Designing a nanobody against a Bifidobacterium monooxygenase

The target is an antibiotic biosynthesis monooxygenase from Bifidobacterium, and the sequence used here may be one domain of it.

Target sequence: MQVIYATVHVKDENKTEFVRIMTELVTKSAAEPGCAGYNLLQREDDPNEFAFVEFWPTEEAHTAHCDTEHFQTLFPQACALIEGEVEGIISNVLV

Starting nanobody (VHH) sequence: EVQLVESGGGLVKPGGSLRLSCAASGFELGANHMAWFRQAPGKEREFVSKITVYNAKEYADSVKGRFTISRDNAKNSLYLQMNSLRAEDTAVYYCARIQYEDGLITLIWGQGTLVTVSS

Backbone model:
Amino acid sequence: MQVIYATVHVKDENKTEFVRIMTELVTKSAAEPGCAGYNLLQREDDPNEFAFVEFWPTEEAHTAHCDTEHFQTLFPQACALIEGEVEGIISNVLV
Amino acid sequence: EVQLVESGGGLVKPGGSLRLSCAASGFELGANHMAWFRQAPGKEREFVSKITVYNAKEYADSVKGRFTISRDNAKNSLYLQMNSLRAEDTAVYYCARIQYEDGLITLIWGQGTLVTVSS
Repeated sequence: MQVIYATVHVKDENKTEFVRIMTELVTKSAAEPGCAGYNLLQREDDPNEFAFVEFWPTEEAHTAHCDTEHFQTLFPQACALIEGEVEGIISNVLV
Repeated sequence: EVQLVESGGGLVKPGGSLRLSCAASGFELGANHMAWFRQAPGKEREFVSKITVYNAKEYADSVKGRFTISRDNAKNSLYLQMNSLRAEDTAVYYCARIQYEDGLITLIWGQGTLVTVSS
């Protein structure tokens, strides 16, 4: 089980559109047969910082997710609204 | 049509630096896991570095601390900054797109760029 934790920073003027795009991406991604979990988080003490927390049983499942139409279409649109780049960490579940 | 075109290879002295580029067309580079591989004469192609869609980076032990993978999504380009080059870094370097096809992870390759590290 791989866990992806990825952070982004979004300016105030872009937050509404970012959340709209990400709501569709998360909804479609969570319906993928290979997805074990997919959530968008907003940091309590910095509401301009968001995180993706994703659960994929295998590396193959995540690669398949990246090849989906919804990822290929929506992820670049979301990335156009963030400051800088997405910064992600990949971990394995121990417990 | 998906294409990957590497450039920036050449002859360099030991201890020198080179920056490799990979121009992608036919797909969004920033929406795909990307990698660098290399193949020395008479050897199998070996992993060098990988960058995920979330900008997480991996390096082969032999290049950690010397090589840096990066990308520029606006230019649809992948880069490999190679510092402190050694003779054993001599190889053809390949850019690759990592994809899922028919139940398998597969790689789409560029044509390669030759790096020669020699006195």

The site has a helical part, where the target's acidic Glu59, Glu60 and Asp67 accompany nonpolar residues such as Phe71 and Phe75. It extends onto strands and a loop that include target Ile4, Glu54 and Glu85 through Ile90.

All structures and outcomes here come from computation, and none has been measured in a laboratory. Numbering runs sequentially along each chain, not by an antibody scheme. Replacements are always in the binder, whose recognition loops are CDR1, CDR2 and CDR3. Each trial starts from the best design so far and is compared with it.

Trial 1. What do p.Gly30Phe and p.Asn32Tyr do in CDR1? Prediction: the design comes out ahead, and both replacements are kept. Gly30 only grazes target Phe75, whereas Phe30 rests against target Phe75, Pro76 and Cys79. Tyr32 turns a marginal contact with target Gln72 into packing and a hydrogen bond. Covering the nonpolar patch and engaging the glutamine plausibly outweigh losses elsewhere, including the salt bridge from binder Arg97 to target Asp67.

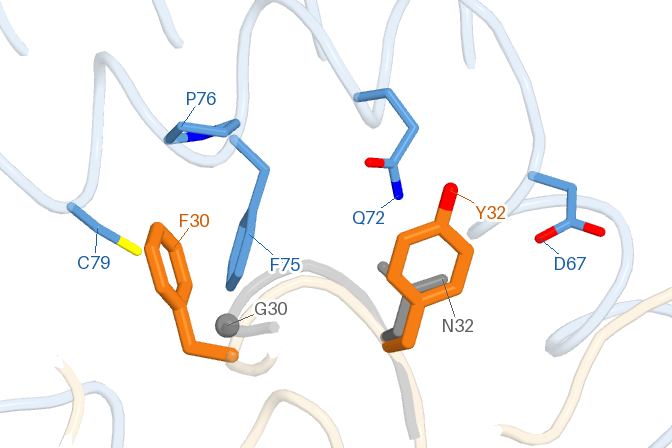
Replacements p.Gly30Phe and p.Asn32Tyr, with old side chains gray, new ones orange, and target Asp67, Gln72, Phe75, Pro76 and Cys79 blue. Throughout, dashed lines are the polar contacts of just the one model drawn; the discussion ignores those that don't recur across predictions.

Trial 2. How does the design fare with p.Ala31Asn, p.Tyr32Thr and p.Ala56Trp? Prediction: it scores below the best design so far and is set aside. Asn31 keeps the backbone hydrogen bond to target Gln72, and Trp56 in CDR2 reaches target Ile89 as well as Ile90. The short Thr32, however, gives up tyrosine's hold on target Gln72. That loss may contribute, though the three effects cannot be separated.

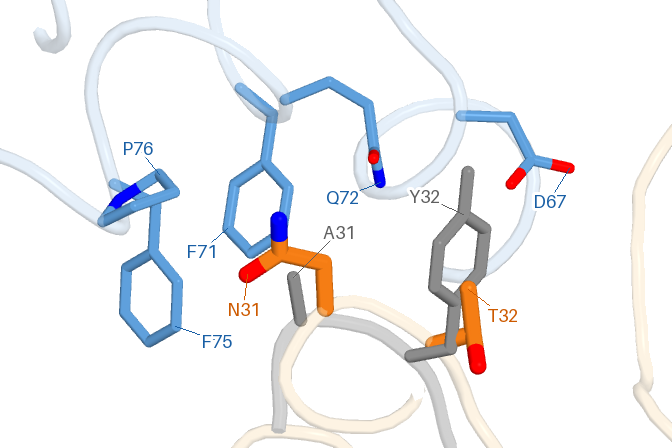
Replacements p.Ala31Asn and p.Tyr32Thr beside target Asp67, Phe71, Gln72, Phe75 and Pro76.

Trial 3. What follows from p.Glu28Ile, p.Gln99Thr and p.Glu101Val? Prediction: the design is predicted to bind much more tightly, and all three carry forward. Ile28 meets target Pro76, where Glu28 had no lasting partner. In CDR3, Thr99 hydrogen-bonds to target Asp67, which Gln99 only brushed. Position 101 makes no stable contact before or after, but removing two glutamates may also ease repulsion from this acidic site.

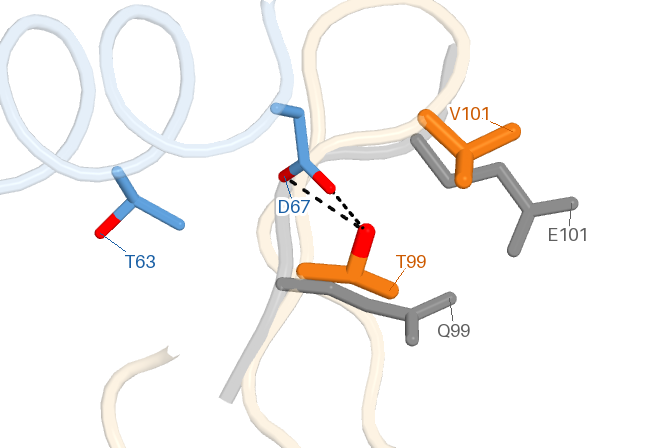
Replacements p.Gln99Thr and p.Glu101Val with target Thr63 and Asp67.

Trial 4. What happens with p.Tyr32Trp, p.Tyr54Thr and p.Ile105Glu? Prediction: the set is predicted to weaken binding and is dropped. Trp32 still hydrogen-bonds to target Gln72. In CDR2, Thr54 retains the backbone bond to target Gly88 but loses tyrosine's hydrogen bonds to target Glu54 and His62. In CDR3, Glu105 surrenders isoleucine's packing against target Glu60 and Thr63, and its negative charge probably suits that neighborhood poorly.

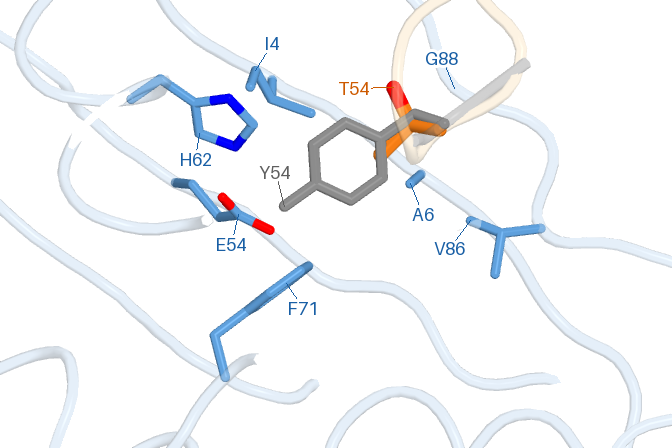
Replacement p.Tyr54Thr among target Ile4, Ala6, Glu54, His62, Phe71, Val86 and Gly88.

Trial 5. Where do p.Tyr54Phe and p.Thr99Val leave the design? Prediction: it comes out far behind, so neither is kept. Each removes a hydroxyl while roughly preserving shape. Phe54 lies against target His62, Cys66 and Phe71, without tyrosine's hydrogen bonds to target Glu54, His62 and Gly88. Val99 loses the bond to target Asp67. The likely lesson is that at least one of these hydroxyls matters greatly.

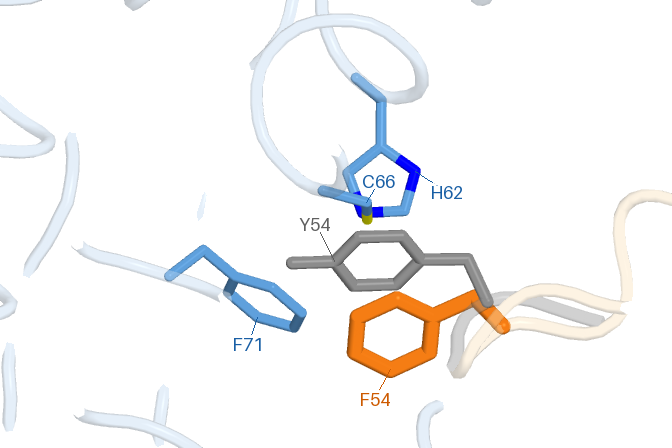
Replacement p.Tyr54Phe, with the old binder laid onto the new pose, near target His62, Cys66 and Phe71.

Trial 6. What is the effect of p.His33Tyr with p.Thr99His? Prediction: the variant is predicted to bind much more weakly and is discarded. Tyr33 in CDR1 preserves the hydrogen bond to target His62 and adds packing against target Glu59 and His62. His99 fails to reproduce threonine's bond to target Asp67. Losing that bond again points toward position 99, although the larger ring at 33 could have its own cost.

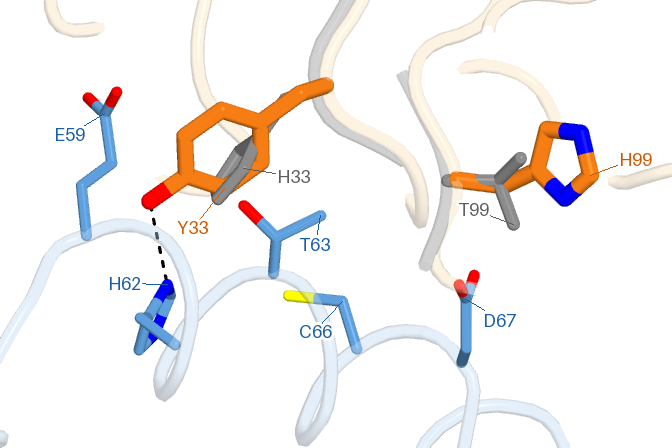
Replacements p.His33Tyr and p.Thr99His with target Glu59, His62, Thr63, Cys66 and Asp67.

Trial 7. What comes of p.Leu104Gly and p.Thr106Gly in CDR3? Prediction: the pair is predicted to strengthen binding and joins the best design so far. Neither old side chain holds the target steadily, and of the glycines only Gly104 even skims it, at target Glu60. Between them, binder Ile105 gains contact with target Glu59. Glycine's backbone freedom may let the loop settle more favorably.

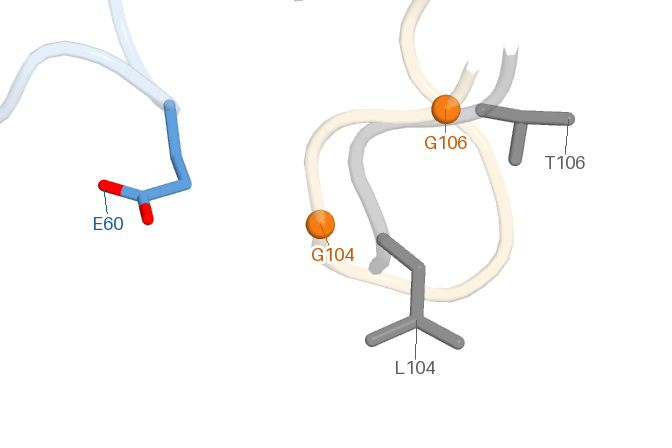
Replacements p.Leu104Gly and p.Thr106Gly with target Glu60.

Trial 8. How do p.His33Leu and p.Ile105Tyr compare? Prediction: they score far below the best design so far and are not retained. Leu33 trades the hydrogen bond to target His62 for contact with target Cys66. Tyr105 touches target Glu59, Glu60 and Thr63, just as isoleucine does. Meanwhile binder Thr99 loses its bond to target Asp67, suggesting that the new side chains disturb how CDR3 sits.

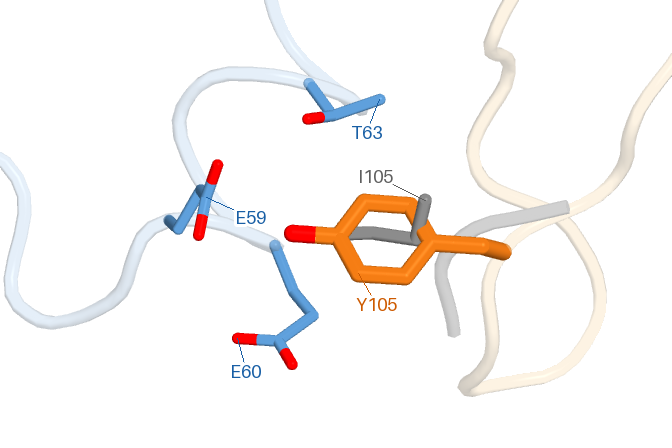
Replacement p.Ile105Tyr beside target Glu59, Glu60 and Thr63.

Trial 9. What do p.Val53Leu and p.Ala56Glu do in CDR2? Prediction: the result is about level, and the best design so far stands. Leu53 covers the same target residues as valine: Cys66, Phe71 and Phe75. Glu56 replaces a faint contact with packing against target Ile89 and a hydrogen bond to the backbone of target Ile90. Binder Lys50 loses its salt bridge to target Glu59, so gains and losses may cancel.

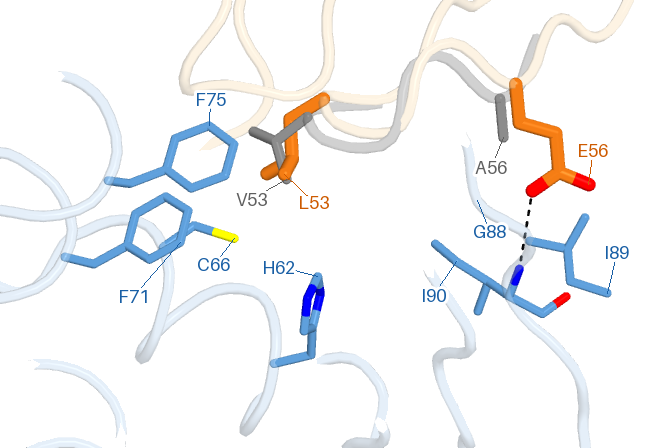
Replacements p.Val53Leu and p.Ala56Glu with target Cys66, Phe71, Phe75, Ile89 and Ile90.

Trial 10. What about p.Val53Ile together with p.Tyr100Met? Prediction: the design scores about the same, and neither is adopted. Ile53 stays against target Phe71 and Phe75 but leaves target Cys66. Met100 in CDR3 loses target Glu60 while keeping target Thr63, Ala64 and Asp67. Its hydrogen bond to that aspartate comes from the backbone, which may explain why another large side chain serves.

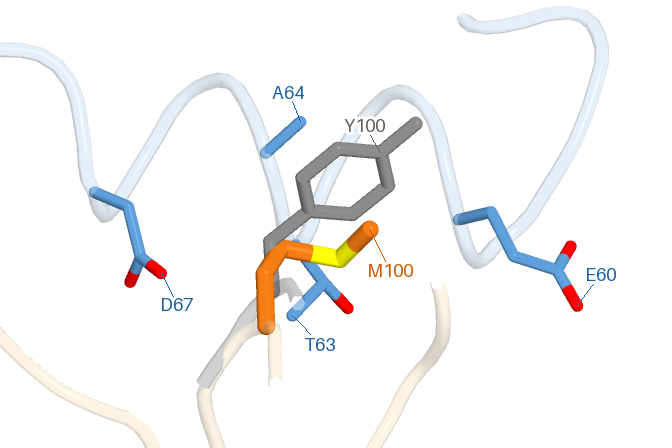
Replacement p.Tyr100Met beside target Glu60, Thr63, Ala64 and Asp67.

Trial 11. How does the interface respond to p.Phe30Val and p.Val53Leu? Prediction: the variant comes out behind and is dropped. Val30 scarcely reaches target Phe75 and loses the ring's contacts with target Pro76 and Cys79. Leu53 keeps target Phe71 and Phe75 but not Cys66, and several polar contacts disappear elsewhere. Since Leu53 is tolerated in trial 9, the smaller residue at 30 is the likelier cause.

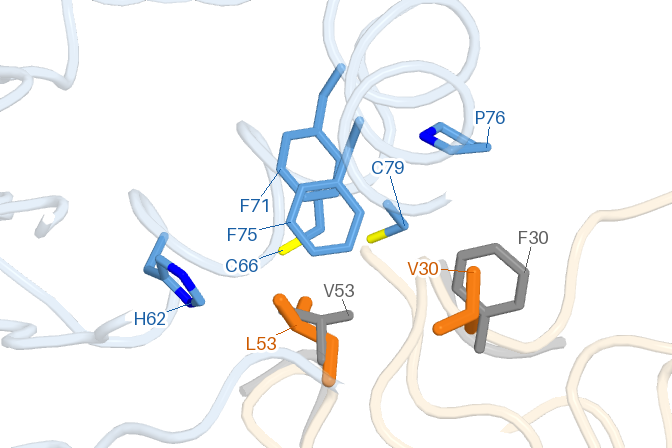
Replacements p.Val53Leu and p.Phe30Val with target His62, Cys66, Phe71, Phe75, Pro76 and Cys79.

Trial 12. What results from p.Lys50Phe and p.Thr52Val in CDR2? Prediction: they are predicted to weaken binding greatly and are left out. Val52 sits more closely against target Ile90 than threonine does, but Phe50 finds no steady partner in place of lysine's salt bridge to target Glu59. That bridge also vanishes in trial 9 with no net penalty, so losing the positive charge itself, or accommodating the ring, may matter more.

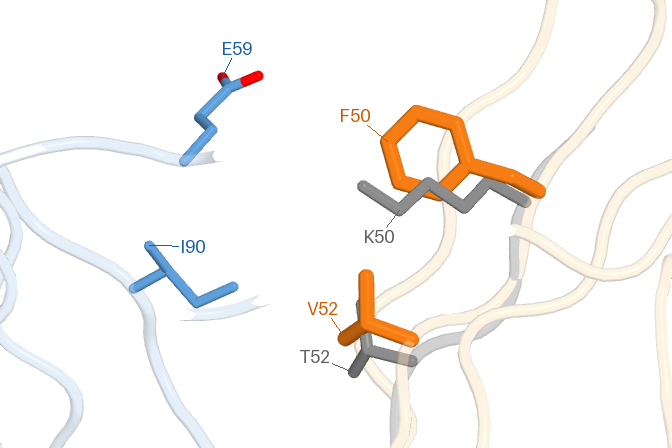
Replacements p.Thr52Val and p.Lys50Phe with target Glu59 and Ile90.

Trial 13. Where do p.Phe30Gly and p.Tyr32Ser lead? Prediction: the design comes out far behind, so both rings stay. Gly30 uncovers the patch formed by target Phe75, Pro76 and Cys79, and Ser32 hardly meets target Gln72. The salt bridge from binder framework residue Arg71 to target Glu85 also goes. This mirrors trial 1 and supports the value of the aromatic pair.

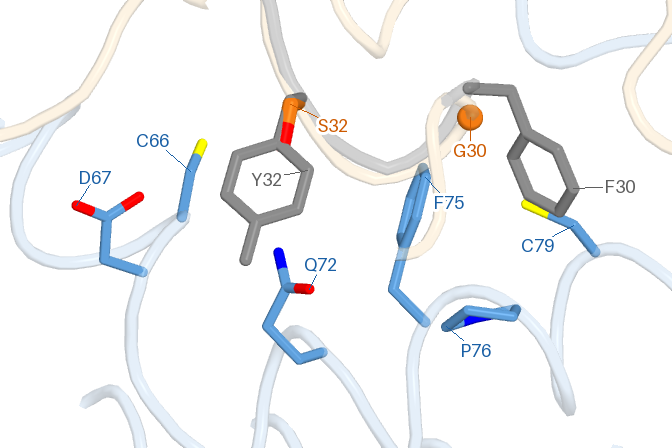
Replacements p.Phe30Gly and p.Tyr32Ser with target Cys66, Asp67, Gln72, Phe75, Pro76 and Cys79.

Trial 14. What happens with p.Phe30Arg and p.Gly104Tyr? Prediction: this variant is predicted to bind more weakly and is set aside. Arg30 keeps contact with target Phe75 but not Pro76 or Cys79, while Tyr104 only skims target Glu60, as glycine does. Even on an acidic target, a positive side chain seems a poor substitute for a ring over a nonpolar patch, though losing Gly104 may contribute.

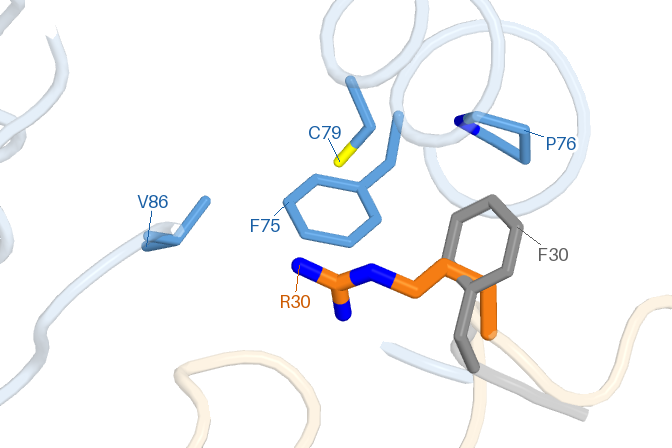
Replacement p.Phe30Arg near target Phe75, Pro76, Cys79 and Val86.

Trial 15. What is the effect of p.His33Pro and p.Thr52Asn? Prediction: computed binding is essentially unchanged, and neither carries forward. Pro33 touches target Cys66 instead of hydrogen-bonding to target His62, and Asn52, like threonine, only brushes target Ile90. Binder Arg97 regains its salt bridge to target Asp67. Histidine's bond therefore appears dispensable, or at least replaceable by contacts elsewhere.

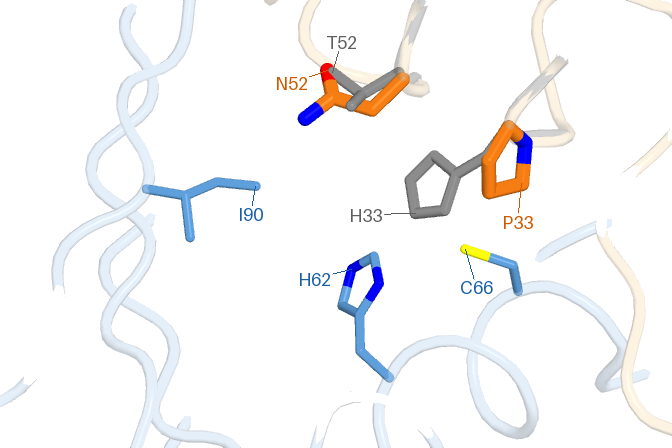
Replacements p.His33Pro and p.Thr52Asn with target His62, Cys66 and Ile90.

Trial 16. How do p.His33Gln and p.Val53Met fare? Prediction: they roughly tie with the best design so far, which stays in place. Gln33 makes only glancing contact with target His62 and Thr63, losing histidine's hydrogen bond. Met53 matches valine's packing against target Cys66, Phe71 and Phe75, again suggesting that this surface accepts several nonpolar shapes.

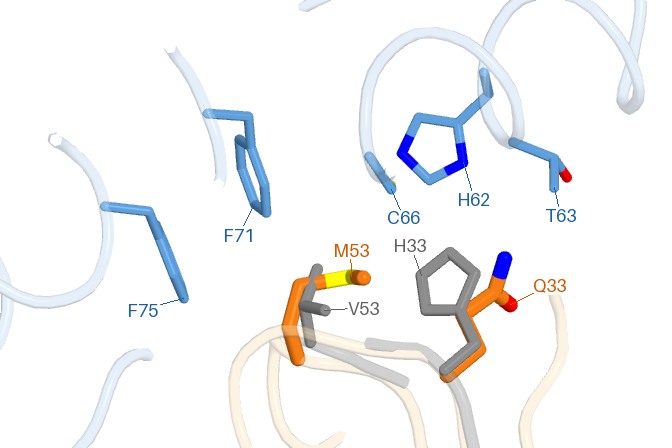
Replacements p.Val53Met and p.His33Gln with target His62, Thr63, Cys66, Phe71 and Phe75.

Trial 17. What comes of p.Phe30Ile and p.Tyr32Thr? Prediction: the pair scores below the best design so far and is not kept. Ile30 reaches target Pro76 and Cys79 but misses Phe75. Thr32 hydrogen-bonds to target Gln72 in place of tyrosine's packing, and the binder loses polar links to target Glu85 and Glu87. The smaller, branched side chains apparently cover this surface less well than the rings.

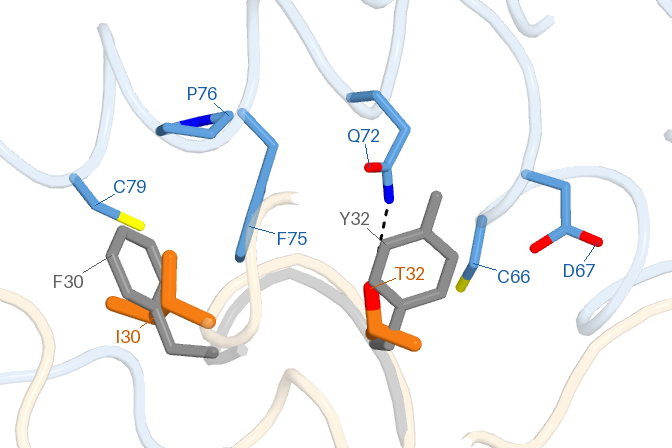
Replacements p.Phe30Ile and p.Tyr32Thr with target Cys66, Asp67, Gln72, Phe75, Pro76 and Cys79.

The best design overall comes from trial 7 and is predicted to bind much more tightly than the start, with a confidently modelled interface. It carries p.Glu28Ile, p.Gly30Phe, p.Asn32Tyr, p.Gln99Thr, p.Glu101Val, p.Leu104Gly and p.Thr106Gly.

Final sequence: EVQLVESGGGLVKPGGSLRLSCAASGFILFAYHMAWFRQAPGKEREFVSKITVYNAKEYADSVKGRFTISRDNAKNSLYLQMNSLRAEDTAVYYCARITYVDGGIGLIWGQGTLVTVSS

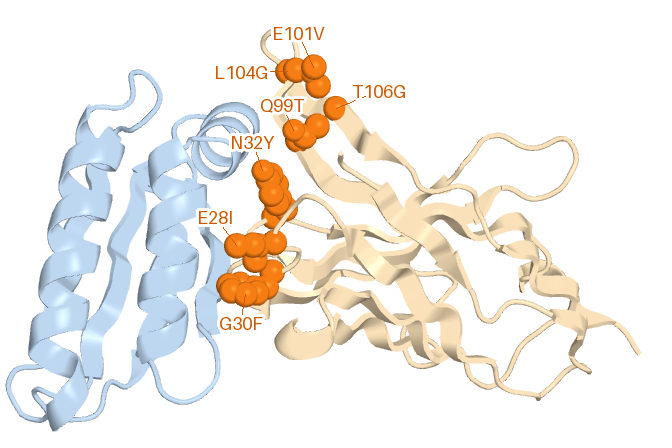
The whole final complex, with the target pale blue, the binder pale orange and the side chains that differ from the start as orange spheres.

What does this target want from a binder? Every trial combines replacements, so preferences at single positions are inferences. In CDR1, the predictions favor phenylalanine at 30 over target Phe75, Pro76 and Cys79, tyrosine at 32 against target Gln72, and a nonpolar residue at 28. In CDR2, they favor lysine at 50 facing target Glu59, and tyrosine at 54, with its hydroxyl, near target His62. In CDR3, they favor threonine at 99 bonded to target Asp67, an uncharged residue at 101, and isoleucine at 105 flanked by glycines.

The predictions leave room for valine, leucine, isoleucine or methionine at binder position 53, methionine at 100, and proline or glutamine at 33, although designs with tyrosine or leucine at 33 fall far behind. They argue against shrinking the aromatic pair in CDR1, removing the hydroxyls at 54 and 99 together, giving up Lys50, or placing a glutamate beside the target's acidic helical surface.